The starting design, a helical minibinder of 68 residues, had no reliably predicted position on its target, a DUF892 family protein from Micrococcaceae. All structures and binding effects described here came from computation, not from measurement.

Target sequence: MSTPQNQTPRPASIPDPHVNVDPDLSADPTPVSGEERSAADSALDRETLEDYLNQHLLGSRSGVKMFRTAADTWEGTPYAQRLVKLAEDVAADQRSLEELIARLGMKTPALQEAVGQVAEVAGRLNPVNLTRSKGNGWTQVELDLLQGALQAKAAMWDVLAELADHTPELDRAEMERLYKVAQDQQAEVQKISEETLSTRFLGGTD

Starting binder: MSEEARRERREIKRLFRELTGIDPEDNPALFQIFEYALAAFFKRHPDATPEQRRKVGEAAYRIVFGEN

Computed backbone of the complex, before any changes:
Amino acid sequence: MSTPQNQTPRPASIPDPHVNVDPDLSADPTPVSGEERSAADSALDRETLEDYLNQHLLGSRSGVKMFRTAADTWEGTPYAQRLVKLAEDVAADQRSLEELIARLGMKTPALQEAVGQVAEVAGRLNPVNLTRSKGNGWTQVELDLLQGALQAKAAMWDVLAELADHTPELDRAEMERLYKVAQDQQAEVQKISEETLSTRFLGGTD
Amino acid sequence: MSEEARRERREIKRLFRELTGIDPEDNPALFQIFEYALAAFFKRHPDATPEQRRKVGEAAYRIVFGEN
């Protein structure tokens, strides 16, 4: 029996992480002068958008936790304050998403309960440190997951910037600003990953 | 997309299903976070054994879904 796929938003066309995608397509102009264009061409599917935003809100809650954990992991190093700042900014961006959802008149159902149920199953697995032979592979996986969360957030803002041409409820300039912020945050995590390489493999020459 | 990239993505989808019980199509945002980290690890460690790949998936799962 198939689950109705139409109720699941289509926001996570997950790009292959090995492919750099040029975002120039986000600039497609749509002339919206005159409200008399075909209603089908300009109708916003609010239920699909609500599901999409709530899916990203769920992911953002994991993202905030991951950034806070990273900041704790690197406490006492030169990187700690940079990670604390990222965690604060990501938490602020999550609040911006919550405010957007509320401003659109949408609801935030209890999606965290489904994630919590899955985490219970994982808690029964014995964790094994994969990379202790050469350094802190745990920290590298953690940094990679932080980038993944920021990439998903950037994709969401990019979609919203495109949708802003079809609804006055979305502010394109604000969505583009949030997109750029997410890209900058991801670049900062990349810099931290590169700068910590020697510490992770050479025994803590902070 | 190359055949190696398709094979890798299928492996990551399988790990996600096995670890979470969630179909990637039913929660693409969480899958995207998971896939990004695993693909990055596999690129850095092309000689990783299947057991090492599963252990990284378990670690990524615990970080994404676990409590801090």

Each step made one mutation in the parent sequence, meaning the best design up to that point, and was judged against it. Mutations always refer to the binder.

## Step 1: K43Y

K43Y, in the binder's second helix, came out behind in the prediction. Neither the lysine form nor the tyrosine form settled convincingly on the target, so no contacts could explain the difference. The starting design remained the parent sequence.

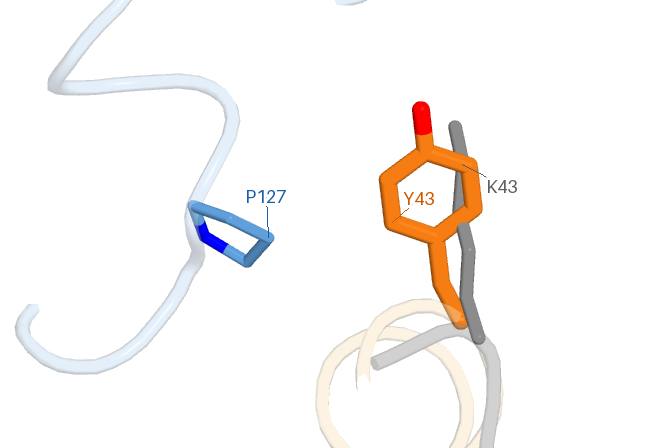
K43Y near target P127, with the old binder laid onto the new pose, the old side chain in gray, the new one in orange and the target residue in blue. The close-ups each come from a single predicted structure, whose polar contacts are dashed; some don't hold up in repeat predictions, and the text doesn't count them.

## Step 2: A29V

A29V, near the beginning of helix 2, scored far above the parent sequence and was carried forward. The binder now took up a defined position, with V29 resting against target Q55 and H56. Valine's two additional methyl groups probably supplied close packing against this target helix that alanine was too short to provide.

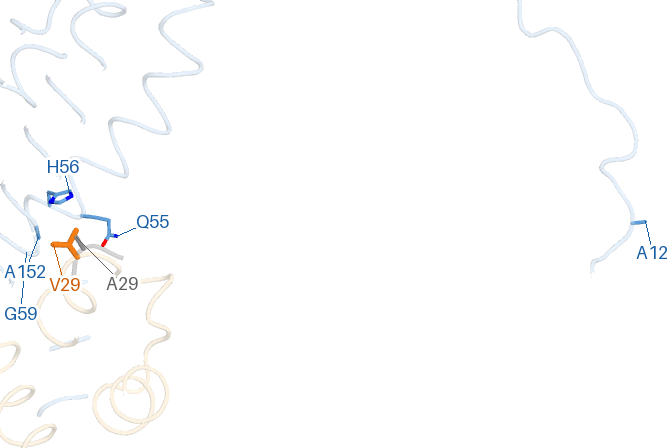
A29V among target Q55, H56, G59 and A152.

## Step 3: F65I

With F65I, in helix 3, predicted affinity decreased. Phenylalanine had lain against target V118, whereas isoleucine found no lasting partner. The binder also shifted, separating its R62 from target P127. Both side chains are hydrophobic, so the reach or flat face of the ring seemed to matter, and F65 stayed.

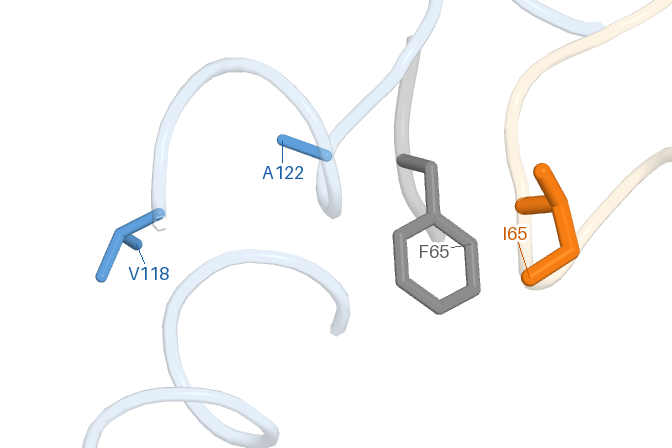
F65I beside target V118 and A122.

## Step 4: V29S

V29S was predicted to be severely damaging. The valine's packing against target Q55 and H56 gave way to an uncertain placement of the whole binder. Serine is small and polar, and like the original alanine it probably offered too little nonpolar surface.

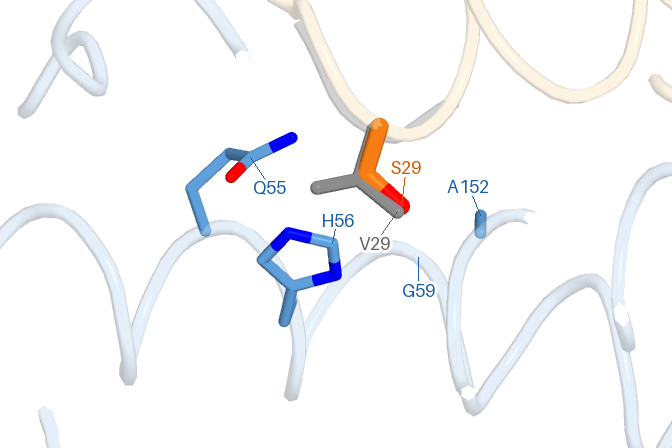
V29S with target Q55, H56, G59 and A152.

## Step 5: Y36E

Y36E, midway along helix 2, fell far behind in the prediction. Tyrosine had packed against target D144, Q147, G148 and Q151 and formed hydrogen bonds to target Q147 and Q186. With glutamate, no dependable complex emerged. Losing the ring and bringing a negative charge near target D144 could both have contributed.

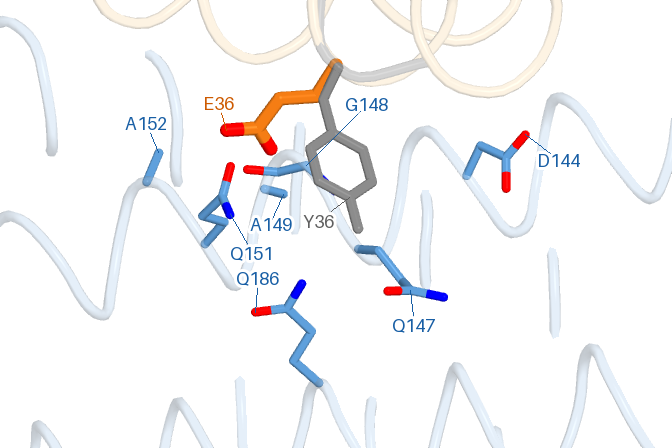
Y36E laid onto the earlier design's pose, near target D144, Q147, G148, Q151 and Q186.

## Step 6: Y36D

Y36D scored far below the parent sequence, and the binder again lacked a clear position. Aspartate carries the same charge as glutamate on a shorter side chain. It was presumably no better able to cover target G148 or reach the tyrosine's hydrogen-bond partners.

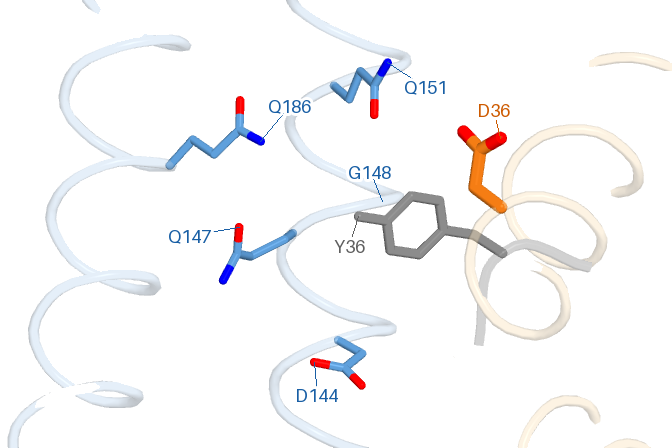
Y36D facing target D144, Q147, G148, Q151 and Q186.

## Step 7: A40K

A40K, a turn farther along helix 2, increased predicted affinity and entered the parent sequence. Both alanine and lysine packed against target D144, while the binder shifted and its R62 lost its packing with target P127. A positive charge near the aspartate was a plausible benefit, although no salt bridge was seen at this stage and the contacts alone did not explain the gain.

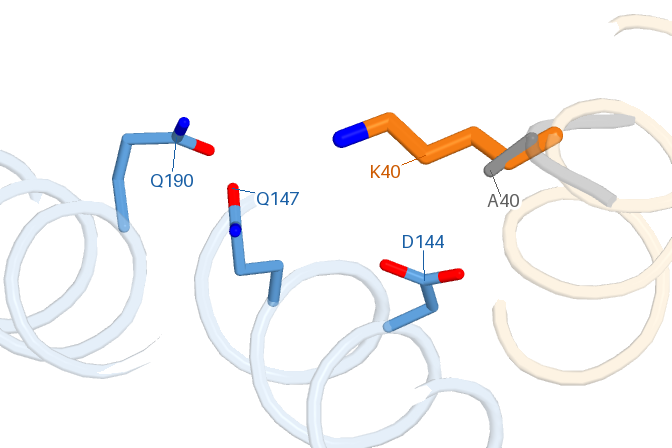
A40K near target D144, Q147 and Q190.

## Step 8: Y36H

Y36H came out behind in the prediction. Histidine still lay against target D144, Q147 and G148, but a hydrogen bond to target Q151 replaced those to Q147 and Q186. The binder moved, and its I33 lost contact with target G148. The smaller ring appeared to reproduce only part of the tyrosine's fit.

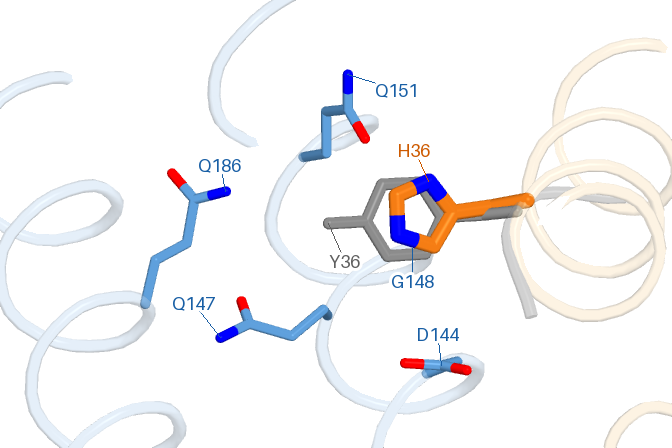
Y36H alongside target D144, Q147, G148, Q151 and Q186.

## Step 9: V29E

After V29E, predicted affinity decreased sharply. Valine had nestled against target Q55 and H56, but the glutamate variant could not be placed with confidence. Size beyond that of alanine was evidently not enough, perhaps because partly burying a carboxylate strips away its water.

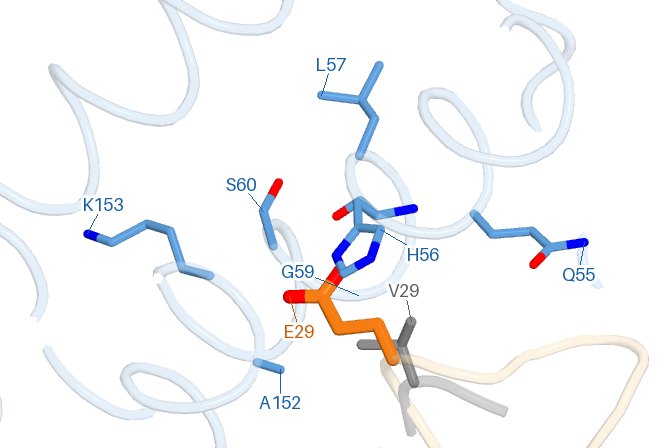
V29E amid target Q55, H56, G59, A152 and K153.

## Step 10: Y36K

Y36K was predicted to be highly damaging. The tyrosine's packing and hydrogen bonds were lost along with any well-defined complex. Since lysine might have complemented target D144, the losses with both signs of charge suggested that the missing ring mattered more than electrostatics.

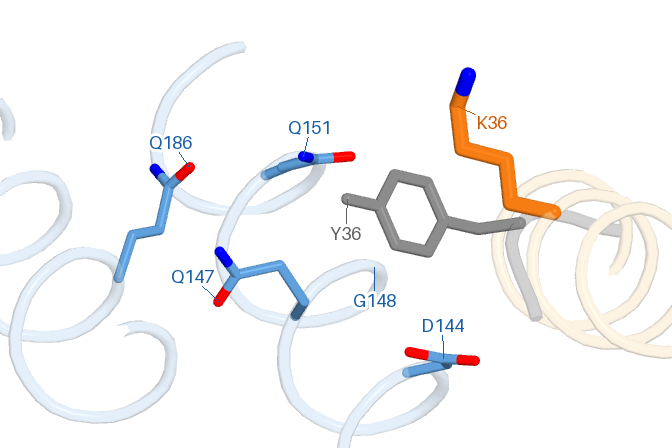
Y36K with target D144, Q147, G148, Q151 and Q186.

## Step 11: Y36S

Y36S scored far below the parent sequence. Serine only grazed target D144 and G148, and as the binder shifted, its A59 parted from target W138. A hydroxyl group alone did not replace tyrosine, probably because the ring both covers the surface and holds that group out to its partners.

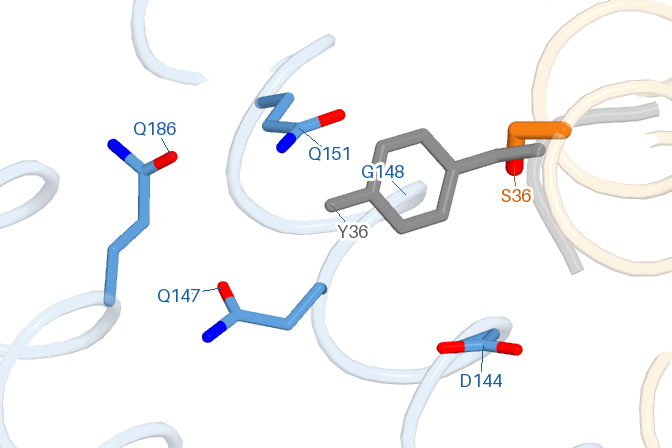
Y36S opposite target D144, Q147, G148, Q151 and Q186.

## Step 12: I33K

I33K, in helix 2, came out far behind in the prediction. Isoleucine had covered target L145, G148 and A149, whereas lysine left the binding mode unresolved. This nonpolar patch probably offered nothing to compensate for burying a charge.

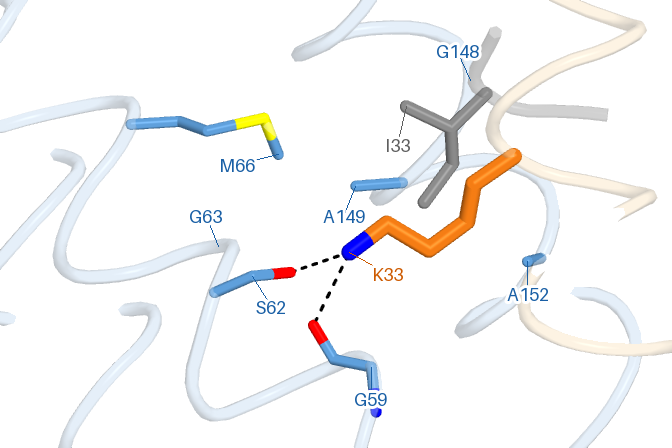
I33K among target G59, S62, M66, G148 and A149.

## Step 13: A37M

A37M, also in helix 2, brought a large decrease in predicted affinity. Alanine had fitted against target D144 and L145, and with methionine no trustworthy arrangement was found. The helices probably approached too closely here to admit a long side chain.

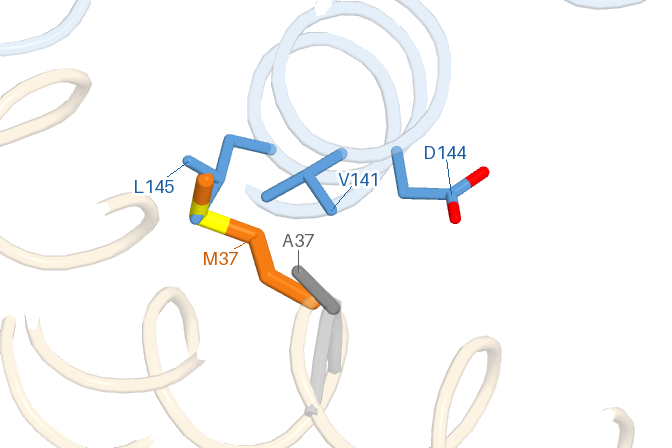
A37M laid onto the earlier design's pose, beside target V141, D144 and L145.

## Step 14: A60W

A60W, in helix 3, was predicted to be strongly damaging. The alanine methyl group had met target L145, but the tryptophan variant had no settled position. Crowding by the bulky indole was the likely cause.

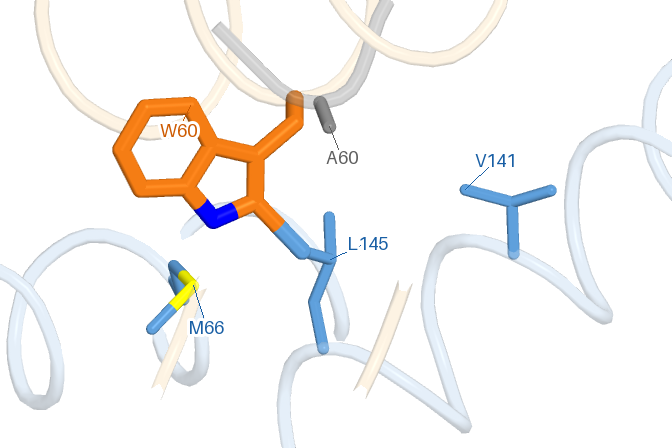
A60W near target M66, V141 and L145.

## Step 15: V64M

V64M, late in helix 3, came out ahead in the prediction and was retained. Methionine kept the valine's backbone hydrogen bond to target S62 and its packing with target L145, and also reached target M66. Elsewhere, binder I33 gained contact with target G59, and binder K40 formed a salt bridge with target D144. The longer, flexible side chain may have filled spare hydrophobic space and let the interface seat more closely.

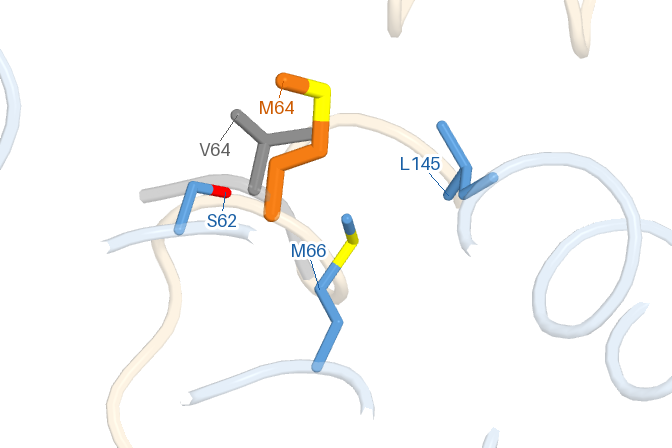
V64M with target S62, M66 and L145.

## Step 16: R62Y

R62Y, in helix 3, scored about level with the parent sequence. Arginine had only brushed target K65 and N126, while tyrosine leaned on target P127. Aromatic rings often pair well with proline, but this contact brought no clear predicted benefit, and R62 was kept.

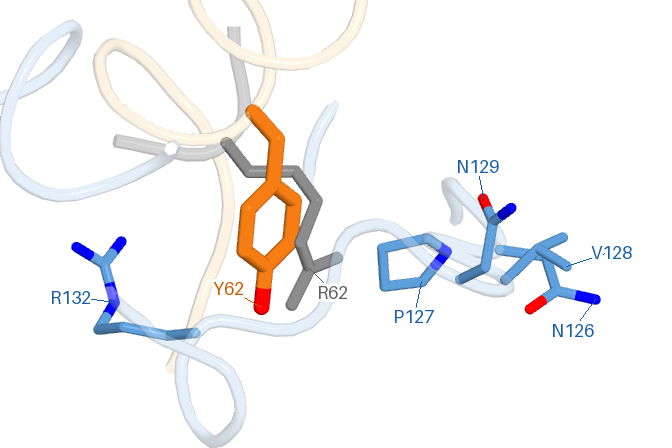
R62Y beside target N126, P127, V128, N129 and R132.

## Step 17: Q32M

Q32M, in helix 2, was predicted to be tolerated, with essentially no change. Glutamine and methionine both rested against target A152, suggesting that this contact needed no polar tip. The parent sequence kept Q32.

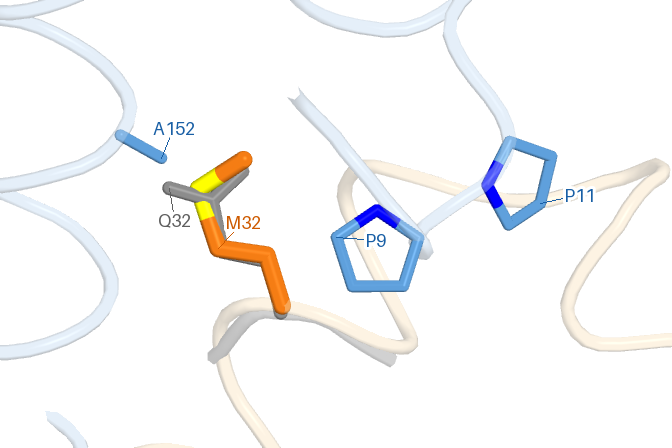
Q32M near target P9, P11 and A152.

## The resulting design

The best design combined A29V, A40K and V64M. It scored far above the start and had a confidently predicted interface.

Final binder: MSEEARRERREIKRLFRELTGIDPEDNPVLFQIFEYALAKFFKRHPDATPEQRRKVGEAAYRIMFGEN

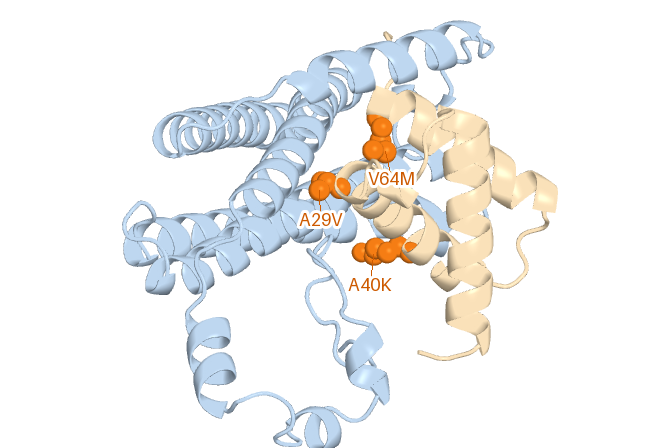
The final complex, with the target in pale blue, the binder in pale orange and the side chains from A29V, A40K and V64M as orange spheres.

Binder helices 2 and 3 carried most of the interface. Along helix 2, the predictions favored a compact hydrophobic valine at position 29 against target Q55 and H56, and a nonpolar isoleucine at 33 over target G59, L145, G148 and A149. At 36 they preferred tyrosine to every alternative tried, its ring covering the surface around target G148 with hydrogen bonds to target Q147 and Q186. A small alanine at 37 and a positively charged lysine at 40, both beside target D144, completed this face.

Along helix 3, the predictions favored a small residue at 60 against target L145, a longer hydrophobic methionine at 64 reaching target M66, and an aromatic ring at 65 against target V118. Positions 32 and 62 were indifferent to the one substitution tried at each. The changes to avoid, as far as the predictions showed, were small or charged side chains at 29, a positive charge at 33, added bulk at 37 or 60, and loss of the large rings at 36 and 65.